# Mutating a minibinder against a Bacteroides DUF4329 protein

The target is a DUF4329 domain-containing protein from Bacteroides.

Target sequence: MLEMQSDKYENYGTAGYTENLDDAARVFKFAADNSNAEWRLDVYDDNGTKTAVIATKQDGDHVQNADVVKKDVGAKGNQLVNMHSHPNPNGTKGGSPDDISNVKQSPTKNAVYFKANQTLYEYNGSQSKIKEIPVGTLGNVLKQMGLK

Starting binder sequence: MSVKEAMEELLRRFGIDPEKNLSSAKIIYEVFEGLSDEEKDEALKDFIRDILGIDDEEEIEEIFEEAMR

Here is the predicted structure of the unmutated complex.
Amino acid sequence: MLEMQSDKYENYGTAGYTENLDDAARVFKFAADNSNAEWRLDVYDDNGTKTAVIATKQDGDHVQNADVVKKDVGAKGNQLVNMHSHPNPNGTKGGSPDDISNVKQSPTKNAVYFKANQTLYEYNGSQSKIKEIPVGTLGNVLKQMGLK
Amino acid sequence: MSVKEAMEELLRRFGIDPEKNLSSAKIIYEVFEGLSDEEKDEALKDFIRDILGIDDEEEIEEIFEEAMR
């Protein structure tokens, strides 16, 4: 059952949030696979309660800053996942230079979902790619990064 | 029937009320609105796969064909 809640986002594009991480992962993958825009998927942990946030600016090259979206949707807690999609098949298979310069510190996992090959690329503050995680047509982007 | 109407019918068939799931429905509708007519058929198959959780490709094709009649 898909449950997404939102406050409002008229000035920041489309966003939603949920405590159902599986629903968020499914909606993000559908959106990323079927869009020419970048989509964002963040996960926060507030004392054991996990909340996922999805957002887009409907822009092929940019997503909202995670901290701005977090504040706007009222998500709380520490960030576990900082993810966005790259819809351009000629784009970076990994964190772009801008992604690397804006990386979230440990223990946050930073990842790009690459639409063309349906693969996750984890990155850090110096490397565009530290892990390559196939997802495919049937995978779940959060479960395959080790989140439940 | 349009792809949007097919998507809405599938949500009801699978017991997902779009009025109770407004944020998810809004995101899904915006994705479809951004697609060309040529892209919408494959997107509907991805919807059956990702949103409805059907992992059998033959079943996905059957659901797709029935919904598009």

Every outcome here comes from scoring a predicted interface, so structures and outcomes alike are computed rather than measured.

## 1. Ala43Val

Q: Ala43, in the binder's third helix, rests against target Asn34. What happens when it becomes valine?

A: The design ranks far worse than the parent sequence, meaning the best design so far, which here is the starting binder. The complex cannot be modelled with confidence, so there are no new contacts to read. Valine is bulkier than alanine and less comfortable in a helix, and this position may have no room for it.

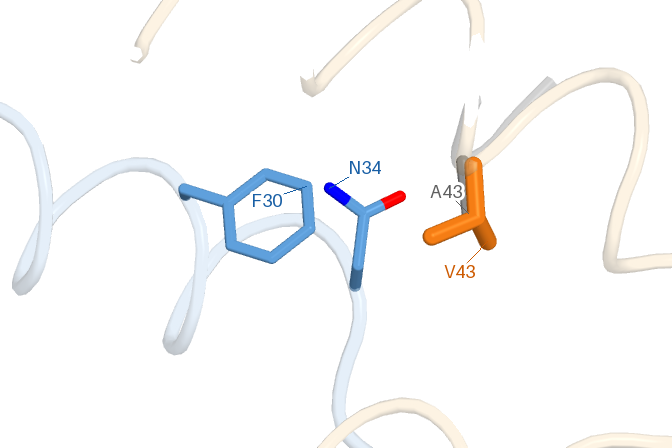
Ala43Val, with the old side chain in gray, the new one in orange, and target Phe30 and Asn34 in blue. In every panel, a dashed line is a polar contact in that particular model; the text follows the consensus of the predictions, so the two can differ.

## 2. Ala43Thr

Q: Threonine has roughly the shape of valine but carries a hydroxyl group. How does it fare in place of binder Ala43, against target Asn34?

A: It underperforms the parent sequence in silico by a wide margin. Thr43 hydrogen-bonds to target Asn34 and packs against both that residue and Phe30, while binder Ser23 loses its hydrogen bond to the backbone of target Met4. Extra bulk may shift how the binder sits, so that a local gain is paid for elsewhere.

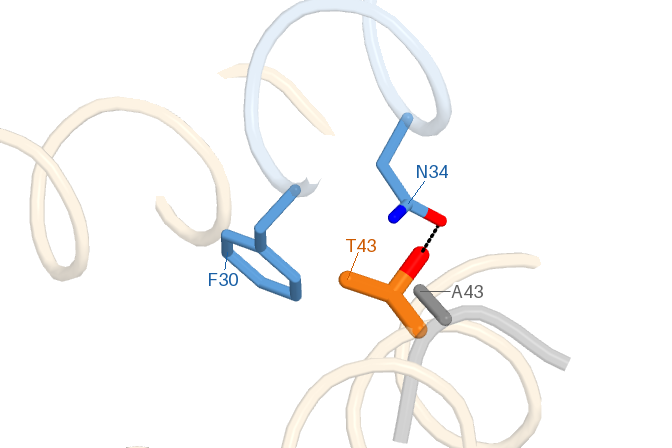
Ala43Thr beside target Phe30 and Asn34.

## 3. Phe47Asn

Q: Binder Phe47, also in the third helix, lies against target Phe30. What does a small, polar asparagine do here?

A: The mutant is predicted to bind far more weakly, and no reliable placement on the target emerges. An amide is probably a poor substitute for a broad, nonpolar ring next to target Phe30. Losing the ring may also loosen the binder's own core.

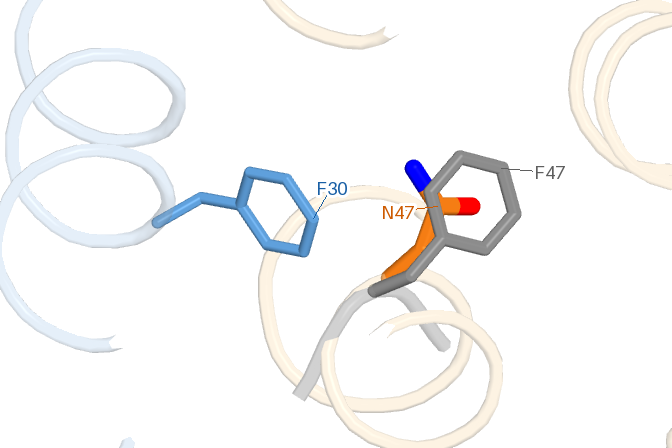
Phe47Asn with target Phe30.

## 4. Leu35Gly

Q: Leu35 sits in the loop between the binder's second and third helices and only grazes target Asn34. What if glycine takes its place?

A: By the score, this design is far inferior to the parent sequence. Its position on the target is too uncertain to interpret. The faint original contact hardly explains so large a drop, which suggests that leucine helps hold the two helices in place, or that glycine makes the loop too flexible.

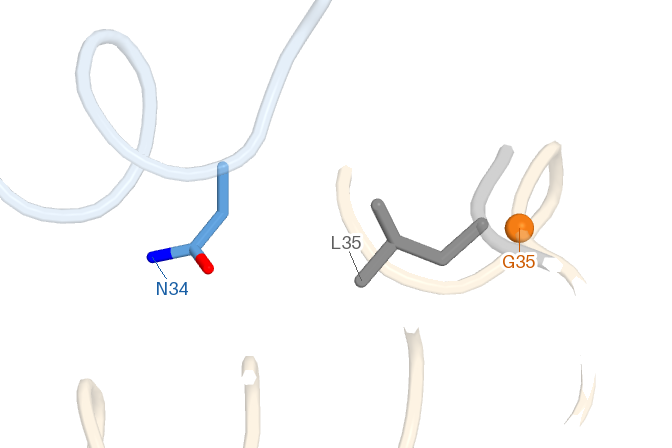
Leu35Gly near target Asn34.

## 5. Leu35Gln

Q: Glutamine offers a long side chain with a polar tip. How does it compare with binder Leu35 and its light touch on target Asn34?

A: It ranks worse, though the drop is smaller than with glycine. Gln35 does form a hydrogen bond to the backbone of target Asn34. Taken together, the two mutations suggest that leucine's hydrophobic bulk supports this corner of the binder, and that a polar side chain replaces only part of that support.

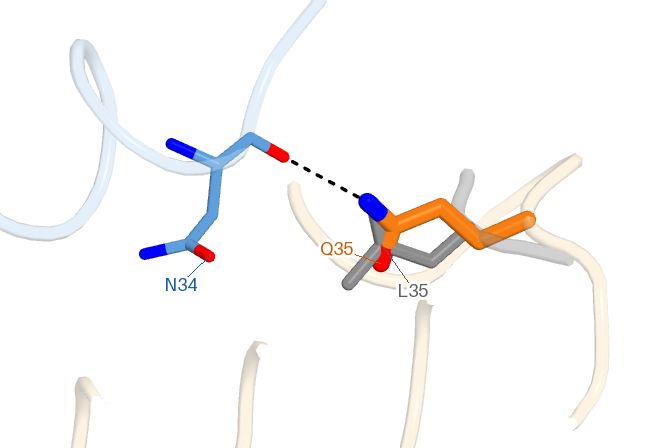
Leu35Gln next to target Asn34.

## 6. Asp46Asn

Q: From the third helix, binder Asp46 contacts target Phe30 and Asn34 and hydrogen-bonds to the latter. What comes of removing its charge with Asp46Asn?

A: Predicted binding is weaker than for the parent sequence. Asn46 keeps the same packing partners and still hydrogen-bonds to target Asn34, so the contacts do not explain the loss. One possibility is that a charged carboxylate accepts that hydrogen bond better than a neutral amide.

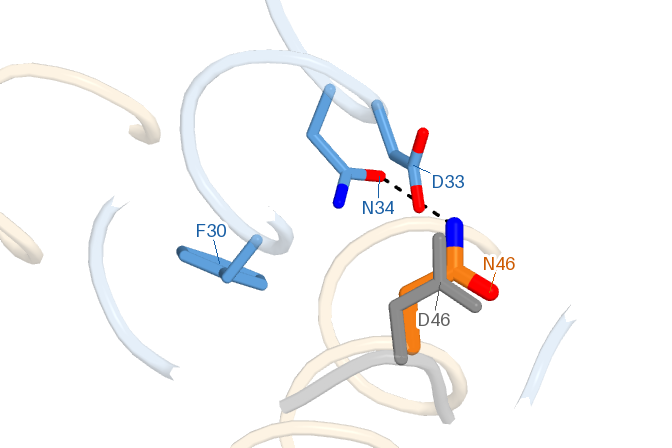
Asp46Asn among target Phe30, Asp33 and Asn34.

## 7. Arg49Tyr

Q: Arg49, on the binder's third helix, brushes the target loop residues Thr137 and Leu138. What changes with a tyrosine there?

A: The design underperforms in silico. Tyr49 packs against both loop residues and hydrogen-bonds to the backbone of target Leu138, but binder Asp55 loses its own contact with that leucine. The rigid ring may displace an existing interaction and fit this edge less well than its added contacts imply.

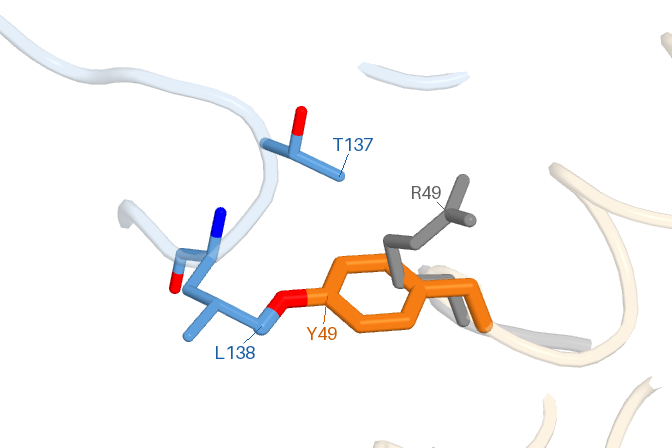
Arg49Tyr with target Thr137 and Leu138.

## 8. Val31Trp

Q: Val31, in the binder's second helix, nestles among target Phe30, Ala31, Asn34 and Trp39. How does the site respond to tryptophan?

A: The design ranks far below the parent sequence, and the prediction no longer settles on a trustworthy complex. Valine appears to fill a compact, largely hydrophobic hollow. A double ring probably cannot fit there without pushing the helix away from the target.

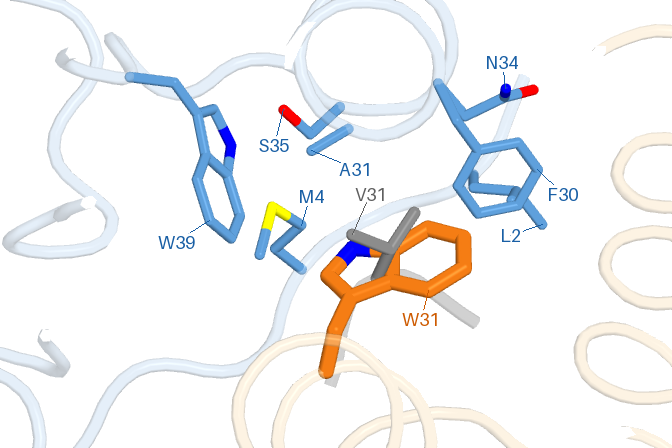
Val31Trp with surrounding target residues, including Phe30, Ala31, Asn34 and Trp39.

## 9. Ile51Trp

Q: Binder Ile51, in the third helix, meets Val27 and Phe30 on a target helix. What is the effect of Ile51Trp?

A: Binding is predicted to be much weaker. Trp51 keeps target Val27 but trades Phe30 for Asp23 and Arg26, and binder Asp46 and Asp50 also stop packing against target Phe30. The large ring seems to settle toward more polar surface, disturbing the third helix's fit around that phenylalanine.

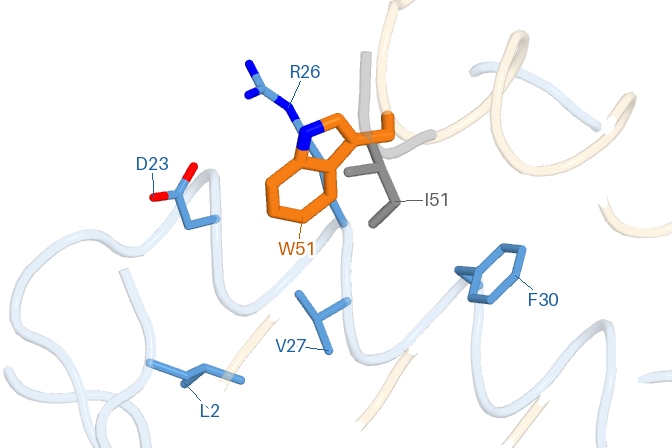
Ile51Trp with target Leu2, Asp23, Arg26, Val27 and Phe30.

## 10. Phe32Met

Q: Binder Phe32 reaches target Phe30 from the second helix. What happens when flexible, nonpolar methionine replaces the ring?

A: The design ranks about level with the parent sequence, which stays unchanged. Met32 still touches target Phe30, while binder Asp50 shifts its packing from target Phe30 to Lys29. A hydrophobic side chain of about this size seems sufficient, whether or not it is aromatic.

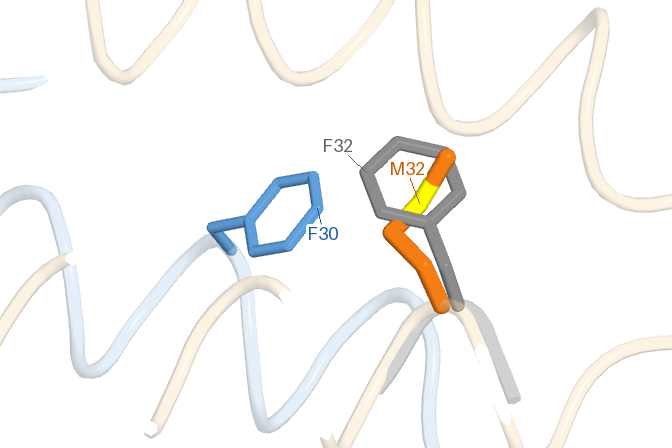
Phe32Met beside target Phe30.

## 11. Asp50Ala

Q: Asp50, in the binder's third helix, forms a salt bridge with target Lys29, leans on Phe30 and sits near the negative charge of Asp33. What follows from trimming it to alanine?

A: Predicted binding is essentially unchanged, and the mutation is not kept. Ala50 retains the contact with target Phe30, and binder Asp46 loses its packing against target Asn34. The salt bridge and the like-charge pairing disappear together, so their effects may roughly cancel.

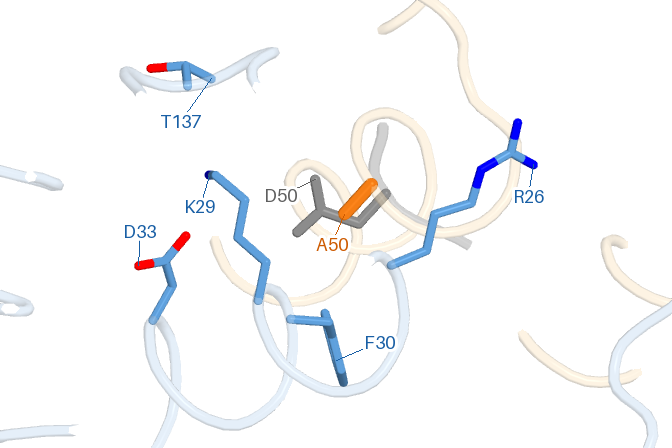
Asp50Ala with nearby target residues, including Lys29, Phe30 and Asp33.

## 12. Glu30Ser

Q: Binder Glu30, in the second helix, hydrogen-bonds to Thr14 on a target strand. How does the shorter serine compare?

A: The two are about equal by the score, so glutamate stays. Ser30 loses the hydrogen bond and makes only glancing contact with target Trp39 and Gln58. That bond may be worth little overall, as is common when water can satisfy the same polar groups.

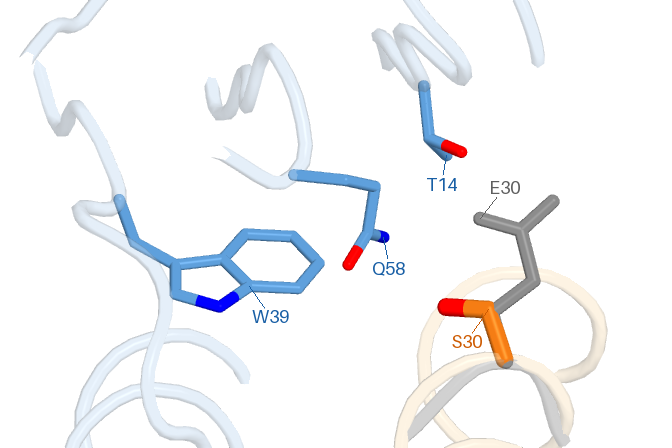
Glu30Ser with target Thr14, Trp39 and Gln58.

## 13. Ser23Gly

Q: Near the start of the second helix, binder Ser23 rests on target Met4 and hydrogen-bonds to the backbones of Met4 and Ser6. What does Ser23Gly do?

A: It outperforms the parent sequence in silico and takes over that role. Gly23 only skims target Glu3 and Met4, so the contacts offer no direct explanation. Removing the side chain may let the target's N-terminal loop lie more comfortably against the helix.

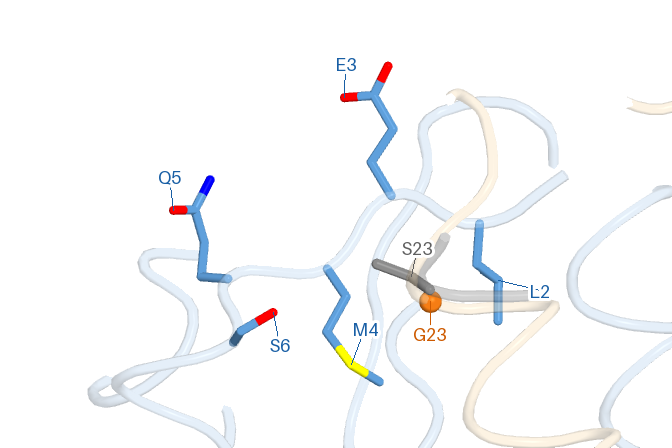
Ser23Gly alongside the target stretch from Leu2 to Ser6.

## 14. Leu22Arg

Q: Next to the new glycine, binder Leu22 makes marginal contact with target Met4. What happens when it becomes arginine?

A: This design is predicted to bind more tightly, and the parent sequence now carries both Leu22Arg and Ser23Gly. Arg22 forms a salt bridge with target Asp7, and farther away binder Leu35 now packs against target Asn34. The likely benefit is that a long, positive side chain reaches an acidic partner that leucine cannot use.

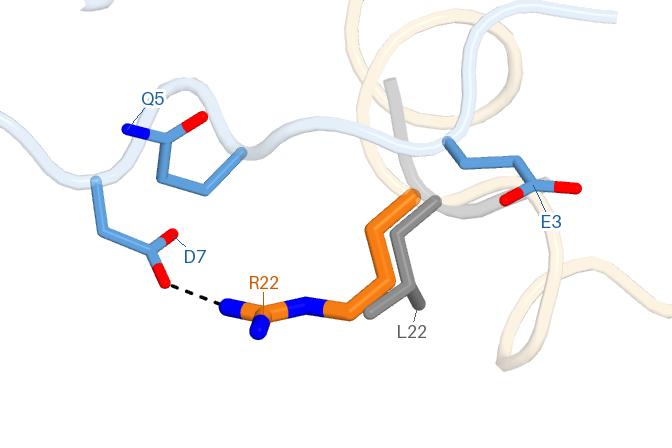
Leu22Arg with target Glu3, Gln5 and Asp7.

## 15. Phe32Trp

Q: In the updated parent sequence, binder Phe32 still lies against target Phe30. How does the larger ring system of tryptophan fare?

A: It ranks far worse. Trp32 makes no consistent contact with the target. Since methionine is tolerated at this position in design 10, the trouble probably lies in size and shape, with the indole too large for the space that phenylalanine occupies.

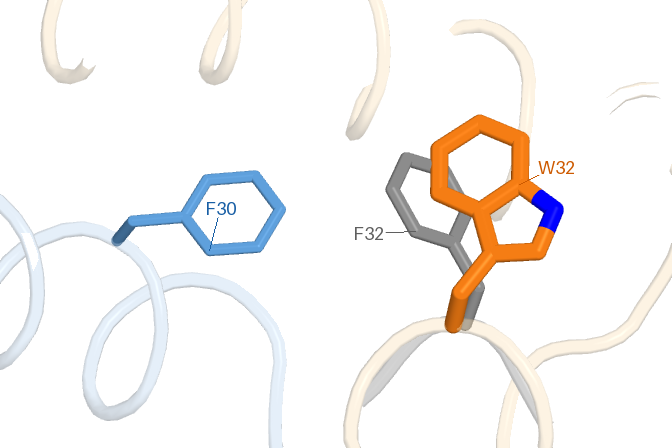
Phe32Trp with target Phe30.

## 16. Ile16Leu

Q: Ile16, in the loop before the binder's second helix, touches target Met1. What results from swapping it for its isomer, leucine?

A: The design is inferior to the parent sequence by the score. Leu16 still touches target Met1, and binder Glu30 gains packing against target Gln58, so the contacts leave the decline unexplained. Moving the side chain's branch point may alter how the loop fits against the rest of the binder.

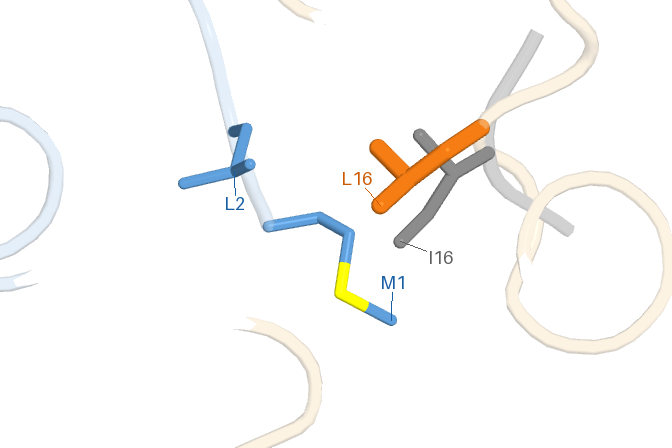
Ile16Leu near target Met1 and Leu2.

## 17. Phe32Met with Arg22 and Gly23

Q: With Arg22 and Gly23 in the binder, what does Phe32Met do at the second helix's contact with target Phe30?

A: It performs about the same as the parent sequence in silico and is not adopted. Met32 preserves the packing against target Phe30. Seeing this in two backgrounds supports the idea that the position needs a moderately sized hydrophobic group more than a particular ring.

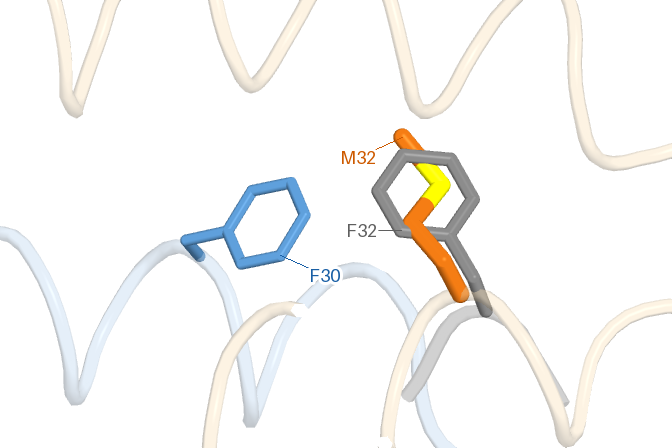
Phe32Met shown with target Phe30.

## 18. Arg49Ala

Q: In the current parent sequence, binder Arg49 lies against target Thr137 and Leu138. What if it is shortened to alanine?

A: The ranking hardly moves, and arginine is retained. Ala49 is left with only a faint touch on those two residues. Alongside the tyrosine result, this suggests that contact between position 49 and the target loop adds little, although an ill-fitting side chain can still carry a cost.

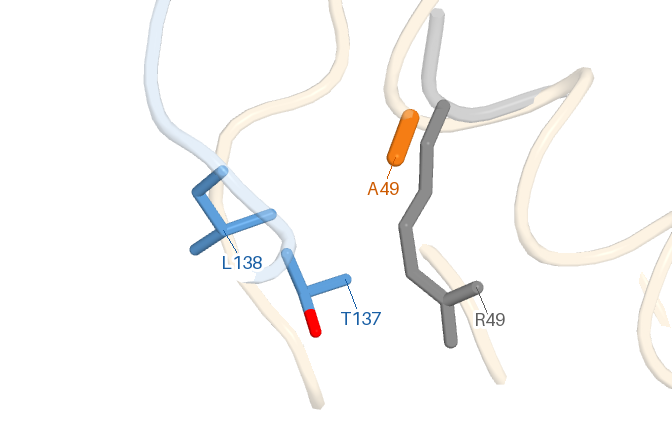
Arg49Ala near target Thr137 and Leu138.

## 19. Ala43Gln

Q: Glutamine is longer than valine or threonine and better suited to a helix. How does it do in place of binder Ala43, against target Asn34?

A: The design is predicted to bind far more weakly than the parent sequence. Gln43 still contacts target Asn34, and binder Ser24 gains hydrogen bonds to the backbone of target Met4, but binder Ile27 loses its packing against target Val27 and Ile54. All three replacements for Ala43 are larger and rank far worse, which points to a tight space where added bulk unseats the binder.

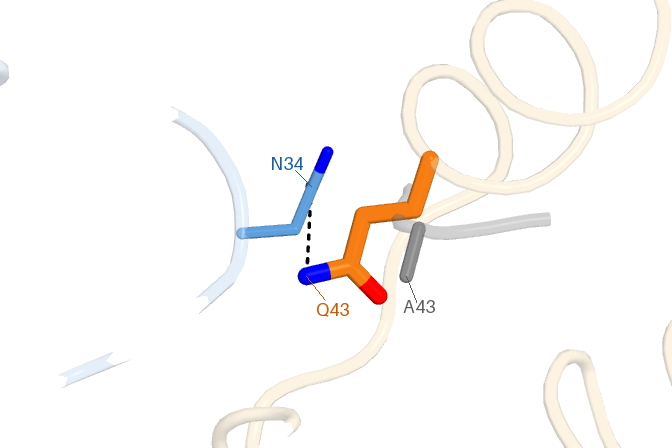
Ala43Gln beside target Asn34.

## The best design

Design 14 is the best overall. It carries Leu22Arg and Ser23Gly, ranks far better than the starting binder, and has a confidently predicted interface. In this model, binder Gly23 makes a backbone-to-backbone hydrogen bond with target Met4, consistent with glycine allowing a close approach.

Final sequence: MSVKEAMEELLRRFGIDPEKNRGSAKIIYEVFEGLSDEEKDEALKDFIRDILGIDDEEEIEEIFEEAMR

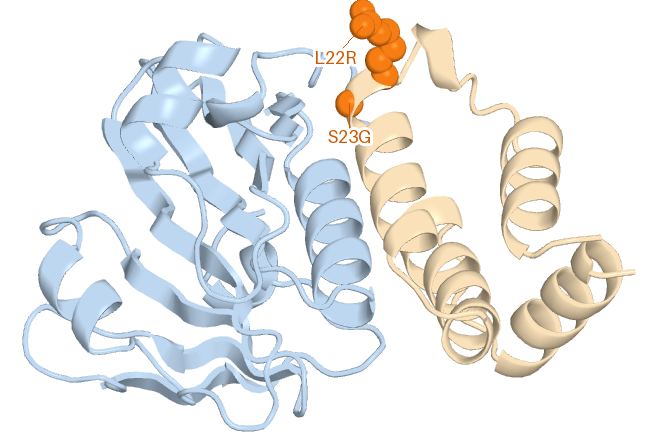
The whole final complex, with the target in pale blue, the binder in pale orange, and the side chains that differ from the start as orange spheres.

## What this target wants from a binder

The predictions favor a closely fitted hydrophobic face around target Phe30, supplied by binder Ile28, Val31, Phe32, Phe47 and Ile51. Binder Ile27 extends that face to target Val27, Trp39 and Ile54. Among the residues compared, the binder ranks best with compact valine at 31, phenylalanine at 47 and isoleucine at 51, while position 32 accepts phenylalanine or methionine.

Around target Asn34, the favored binder residues are a small alanine at 43, a hydrophobic leucine at 35 and a hydrogen-bonding aspartate at 46. Beside the target's N-terminal loop, the predictions prefer isoleucine at binder position 16, glycine at 23 and an arginine at 22 that can pair with target Asp7. Binder positions 30, 49 and 50 are more forgiving, each accepting a smaller side chain with little predicted change.

The changes to avoid, on this evidence, are tryptophan at binder positions 31, 32 or 51, tyrosine at 49, added bulk at 43, asparagine at 46, and loss of the hydrophobic side chain at 35 or 47. Several designs gain a hydrogen bond and still rank worse, so the predictions appear to favor preserving the overall fit above adding contacts.